# Fitting a helical minibinder to a WYL domain-containing protein

Let's begin with a phenylalanine. It sits on a strand of our target, a WYL domain-containing protein from Paenibacillus, and side chains from two helices of a 66-residue minibinder gather around its ring. Every structure and binding outcome here is a computational estimate, and none has been measured.

Here is the target: MLPWQKYTGRMVEIIYGDRSGQFSKRMIVIRSVQPDFIRAYCMERGAVRCFAIDRILAVQPVPSVKRTPSTSARQRELA

And here is the starting binder: SIRMLMRREFNIARRRLIALGASEKVLRKLDEAEEKLKEFAPFIRDNPEQLETAVELIAKIVYKKQ

Predicted complex (target, then binder):
Amino acid sequence: MLPWQKYTGRMVEIIYGDRSGQFSKRMIVIRSVQPDFIRAYCMERGAVRCFAIDRILAVQPVPSVKRTPSTSARQRELA
Amino acid sequence: SIRMLMRREFNIARRRLIALGASEKVLRKLDEAEEKLKEFAPFIRDNPEQLETAVELIAKIVYKKQ
């Protein structure tokens, strides 16, 4: 499992399972890490949200250089 | 059983990643996700279409490429 504290301030893609059993890809920027959840800025919502760690099924850190130069990367996020 | 369906779906994804040249580190991440997904078994039982969706999303993200 990803050591979340090392990635504070980093952008990551996650696969998240919500309480209704729906799975989706989320692009988030980690703000703080607690034992059972992380607080992260959700790019899709434009707000900080809490993500339960045991509901994160997979994670891919995003290199900021490759994603940041594209001015339309946020609008082209389709998965 | 739902456990057998989950194992089947993850085995399919595992074979695909192996054919694509995925590293052992990537395959280990897939296996970790399988273990975590077991905690969602009641929800998957109620929404069986979500199993294939979850496995596909997981496989894409651990491999980084399509």

That phenylalanine is the target's F23. The binder meets it with L37, F40 and I44 from helix 2, and Q50, A54 and L57 from helix 3. The target's I15 and L57 extend the hydrophobic surface, so keep in mind that each chain has an L57. Each candidate makes one substitution in the best design so far and is compared with that design.

## 1. K36V

K36V, in helix 2, gives much lower predicted affinity. The lysine hydrogen-bonds to the backbone of target I53 and lies against target L57. With valine, the binder cannot be placed reliably. A short, branched side chain has neither lysine's reach nor its hydrogen-bond donor, which may explain the loss. We keep K36.

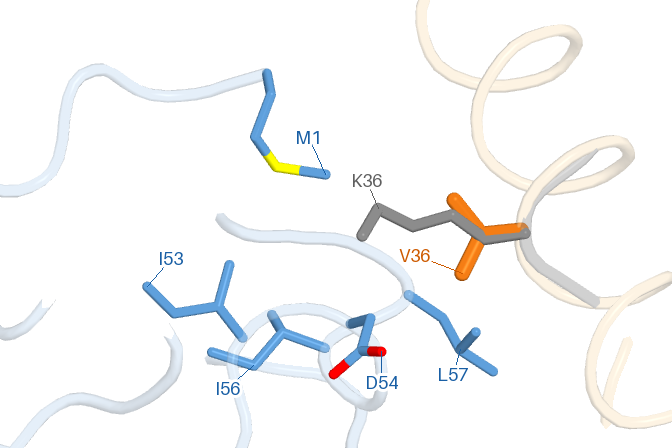
K36V is overlaid on the earlier pose, with the old side chain gray, the new one orange, and target residues including I53, D54, I56 and L57 blue. Here and below, any dashes link polar atoms that lie close in one sampled model; the text counts only contacts that most of the models share.

## 2. L57E

With L57E, in the binder's helix 3, predicted affinity falls sharply. The leucine rests on target I15, F23 and S24, whereas the glutamate version has no dependable pose. The likely problem is the cost of burying a charge against a mostly hydrophobic patch. Leucine stays.

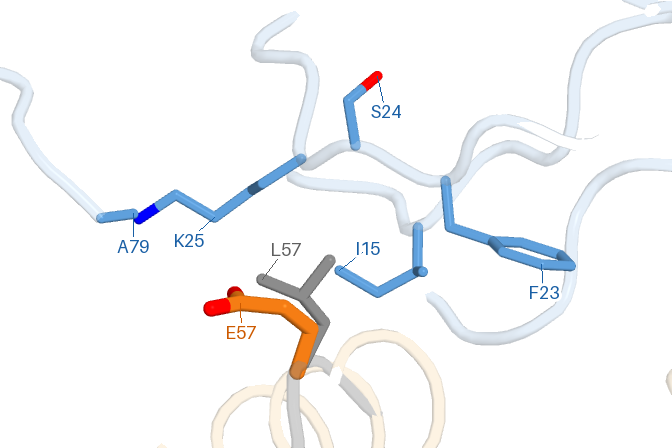
Binder L57E is laid onto the earlier pose beside target I15, F23, S24 and K25.

## 3. L57W

At the same binder position, L57W also lowers predicted affinity, though less severely. Tryptophan is hydrophobic, but it yields no trustworthy pose either. Its broad rings may fit poorly where leucine meets target I15 and F23, so we stay with the starting design.

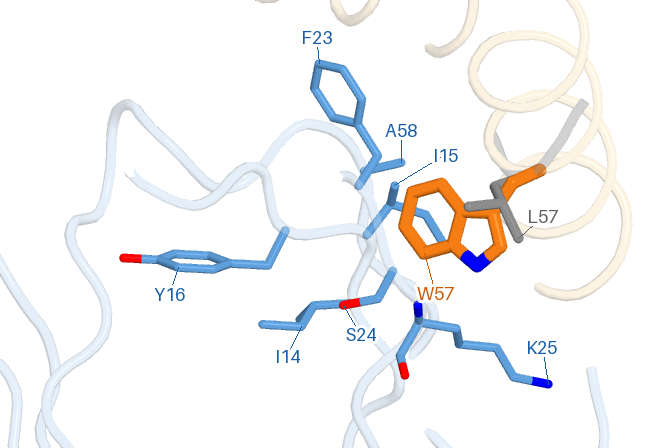
Binder L57W appears on the earlier pose among target residues including I15, F23, S24 and K25.

## 4. Q50T

Predicted affinity is lower for Q50T, in helix 3. Glutamine lies along target Q22 and F23, hydrogen-bonding to Q22 and to the backbone of F23. With threonine, the binder's placement is uncertain. Threonine is polar too, but probably too short to make those bonds, and Q50 is retained.

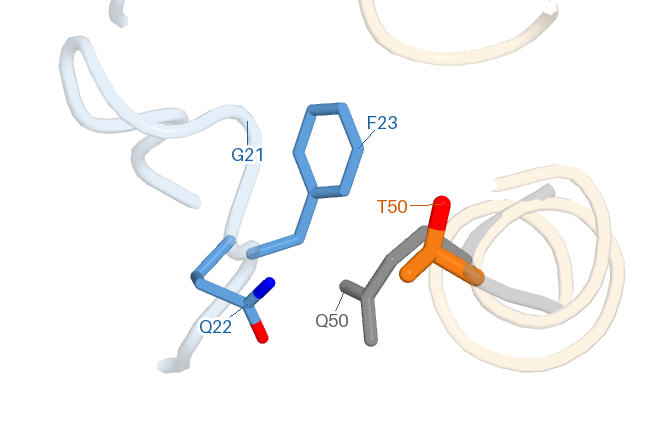
Q50T is superimposed on the earlier pose near target G21, Q22 and F23.

## 5. K65S

K65S, at the end of helix 3, raises predicted affinity. The lysine has no consistent partner, and the serine only grazes target Q60. Elsewhere, binder L37 gains contact with target L57, while binder I61 trades target I14 for A58. The benefit may come from this small resettling more than from the serine's own contact. We carry K65S forward.

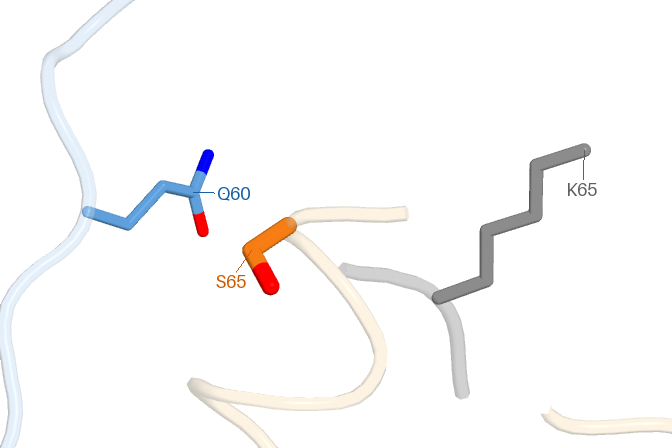
K65S is shown by target Q60, with the old binder laid onto the new pose.

## 6. L37F

Back in helix 2, L37F leaves predicted affinity about the same. Leucine touches target F23 and L57, while phenylalanine touches target I15 and F23, with the binder in a different pose. This looks like an even exchange of hydrophobic contacts, and the best design so far keeps L37.

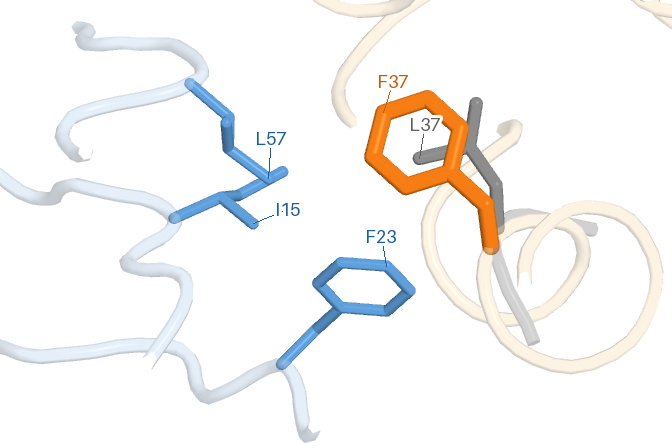
L37F is seen with target I15, F23 and L57, the old binder overlaid on the new pose.

## 7. N47D

The loop substitution N47D makes predicted affinity much lower. Asparagine hydrogen-bonds to the backbone of target S20, and with aspartate no reliable pose emerges. Notice how alike these side chains are in shape. Aspartate, however, carries a negative charge and lacks the amide donor, so it would be a poor partner if the bond is to a backbone carbonyl. N47 remains.

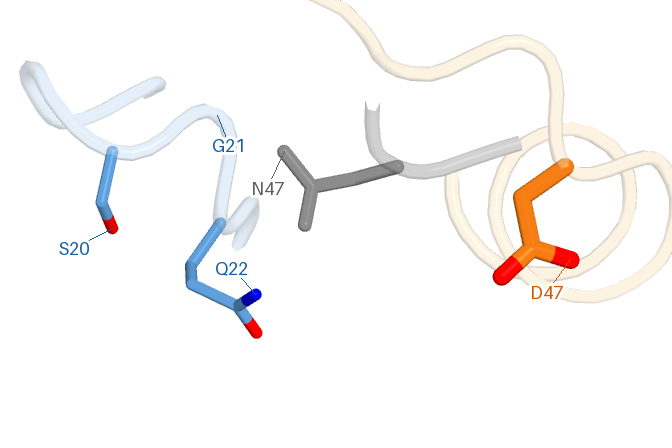
N47D is placed on the earlier pose next to target S20, G21 and Q22.

## 8. E39R

Predicted affinity is higher with E39R, in helix 2. Glutamate makes no lasting contact with the target, but arginine lies against target D54 and forms a salt bridge with it. Offering that acid a long, positive side chain plausibly explains the gain, even though binder F40 loses touch with target L57. E39R joins K65S in the best design so far.

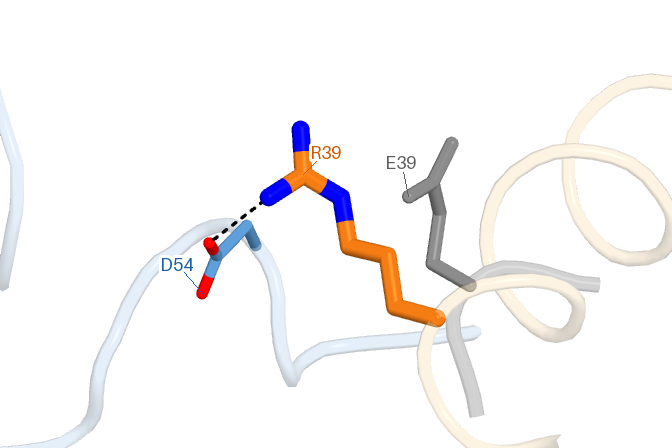
E39R is shown with target D54.

## 9. L57F

For binder L57F, predicted affinity is much lower. Leucine's fit against target I15, F23 and S24 gives way to a complex that cannot be modelled with confidence. An acid and two aromatics have now all fared worse here, suggesting that leucine's shape matters as well as its hydrophobicity. We keep it.

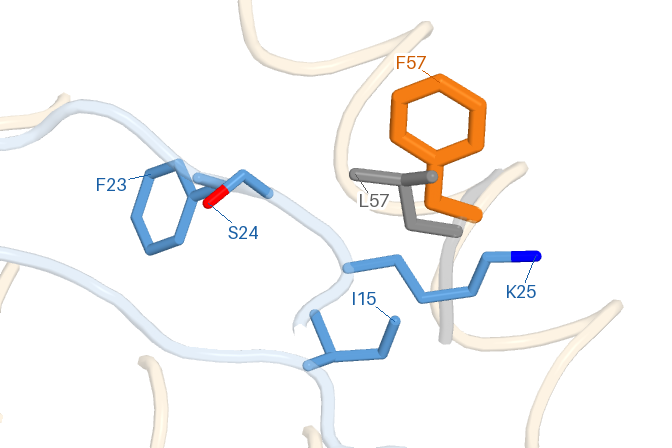
Binder L57F is overlaid on the earlier pose with target I15, F23, S24 and K25.

## 10. L37Y

L37Y brings a large drop in predicted affinity. In this comparison leucine touches target F23, while tyrosine reaches target I15, F23 and L57 in a different pose. Those contacts alone don't explain the drop. Since phenylalanine is tolerated, albeit before E39R is added, we might suspect the cost of putting a hydroxyl in hydrophobic surroundings. L37 stays.

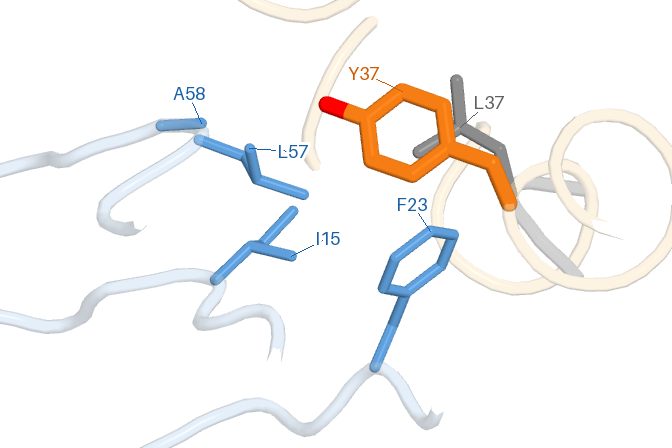
L37Y appears with target I15, F23, L57 and A58, the old binder laid onto the new pose.

## 11. F43L

With F43L, in helix 2, predicted affinity rises. Phenylalanine lies against target R19, S20 and G21, and leucine keeps S20 and G21 while giving up R19. A smaller side chain may sit more comfortably beside this target loop, although the contacts offer no clear reason. We carry F43L forward with E39R/K65S.

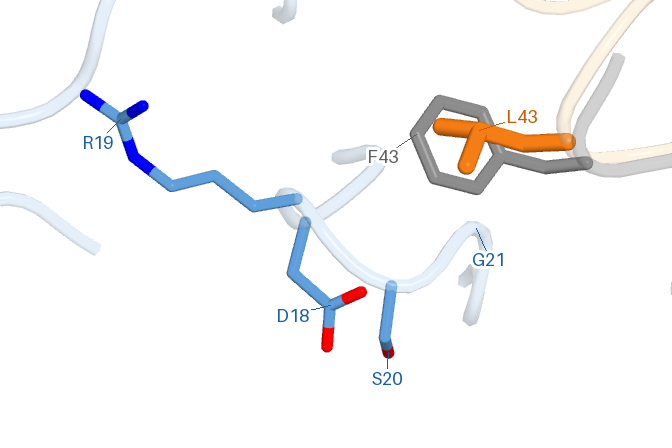
F43L is shown beside target D18, R19, S20 and G21.

## 12. L43W

At that same position, L43W sends predicted affinity far lower. The pose shifts: where leucine meets target S20 and G21, tryptophan hydrogen-bonds to target E13 and touches I15, A58, V59 and Q60. Meanwhile, binder K36 loses its hold on target I53 and L57, and binder F40 leaves target G17. The bulky ring seems to find room at the expense of the existing interface, so we keep L43.

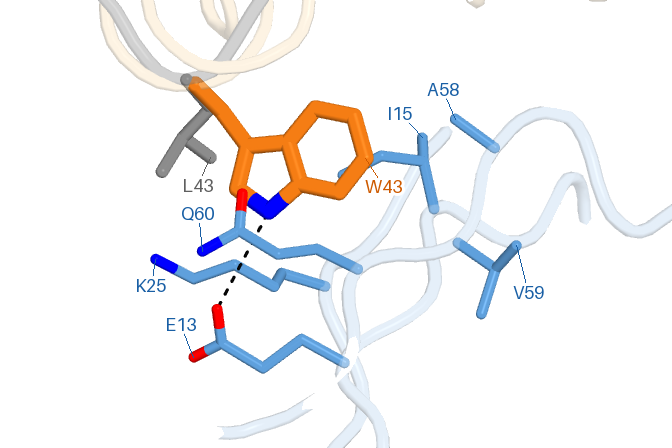
L43W is drawn with target E13, I15, A58, V59 and Q60, the old binder overlaid on the new pose.

## 13. I61F

I61F, in helix 3, lowers predicted affinity. Isoleucine contacts target E13, I15, A58, V59 and Q60, and phenylalanine keeps these while adding I14 and K25. But look farther along the binder: L37 loses target L57, and Q50 loses both its packing against target Q22 and its bond to the F23 backbone. Those losses probably outweigh the local gain. I61 is retained.

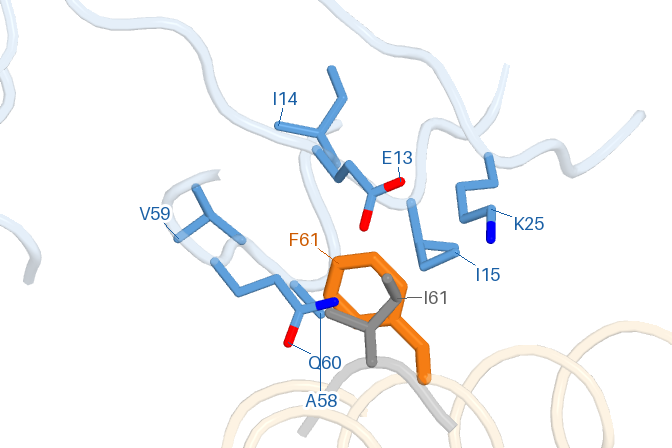
I61F is shown among target E13, I14, I15, K25, A58, V59 and Q60.

## 14. K60A

Predicted affinity is essentially unchanged by K60A, in helix 3. Neither lysine nor alanine makes a persistent contact with the target, which suggests that this side chain contributes little to the interface. The substitution is not kept.

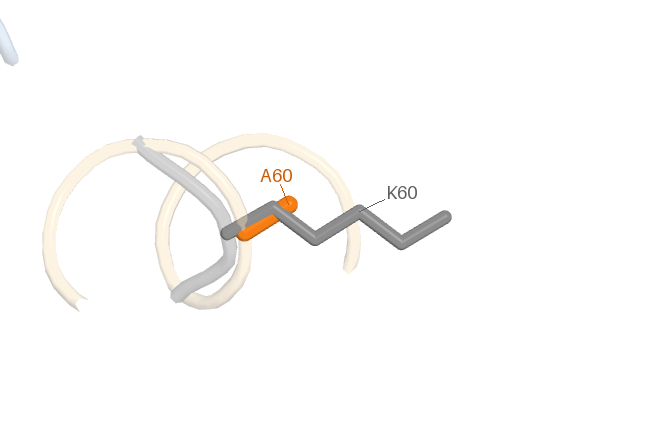
K60A is shown with no target residue close enough to draw.

## 15. Q50Y

Q50Y has much lower predicted affinity. Glutamine hydrogen-bonds to target Q22 and the F23 backbone, while tyrosine leaves the binder without a convincing pose. Taken with the threonine result, this suggests that the site favors a flexible amide of just this reach. We keep Q50.

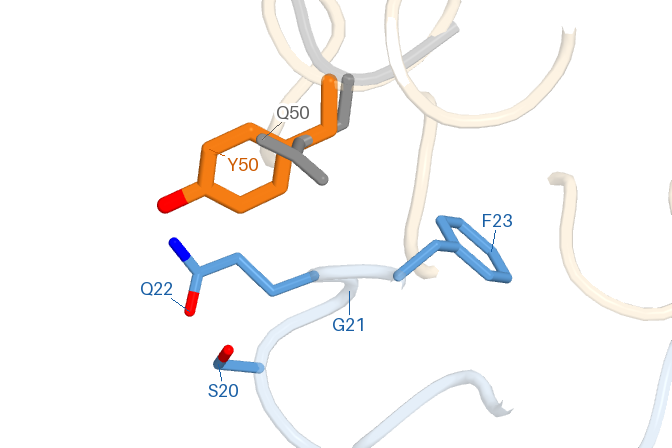
Q50Y is laid onto the earlier pose by target S20, G21, Q22 and F23.

## 16. E32Y

With E32Y, in helix 2, predicted affinity holds about level. Neither side chain engages the target consistently, and nearby binder K36 swaps its packing from target L57 to D54. The added ring apparently has nothing to rest on, and E32 stays.

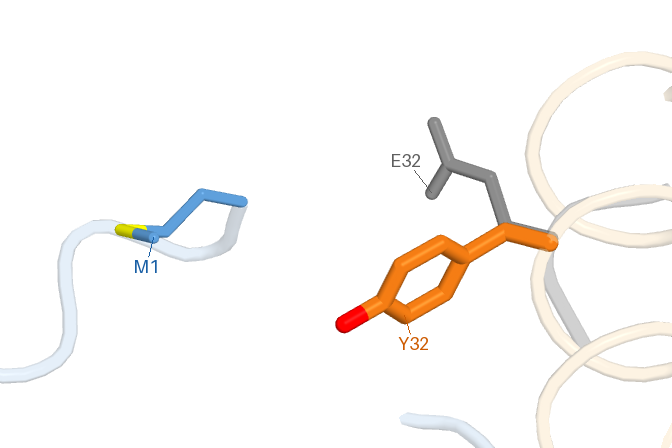
E32Y is shown with target M1.

## What this target wants from a binder

The best design overall carries E39R/F43L/K65S. Its predicted affinity is much higher than that of the starting binder, and its interface is modelled with confidence.

Here is its sequence: SIRMLMRREFNIARRRLIALGASEKVLRKLDEAEEKLKRFAPLIRDNPEQLETAVELIAKIVYKSQ

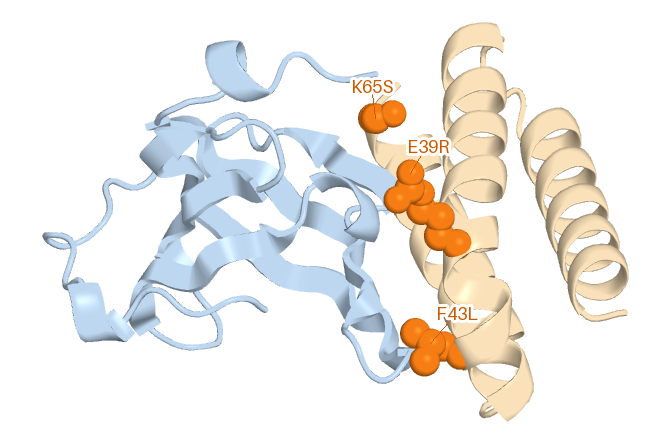
The whole final complex shows the target in pale blue and the binder in pale orange, with the E39R/F43L/K65S side chains as orange spheres.

The predictions favor a closely fitted hydrophobic center over the target's F23, I15 and L57. On the binder, that means leucine at 57, isoleucine over phenylalanine at 61, and leucine at 37, where phenylalanine is also tolerated. Binder F40, I44, A54 and I58 complete this surface, though no candidate tests them.

Around that center, the predictions favor polar side chains with suitable reach. Binder K36 bonds to the backbone of target I53 and I56, binder Q50 to target Q22 and the F23 backbone, and binder R39 pairs with target D54. In the binder's loop, asparagine is preferred to aspartate at 47. Smaller side chains do better at two other binder positions: leucine at 43, beside target S20 and G21, and serine at 65, beside target Q60. The substitutions at binder positions 32 and 60 make little difference.

As for what to avoid in the binder, the predictions argue against acids at 47 and 57, short branched side chains at 36 and 50, tyrosine at 37 and 50, and aromatic bulk at 43, 57 and 61. A larger side chain can touch more of this target and still lower predicted affinity, so judge each substitution by what happens across the whole interface.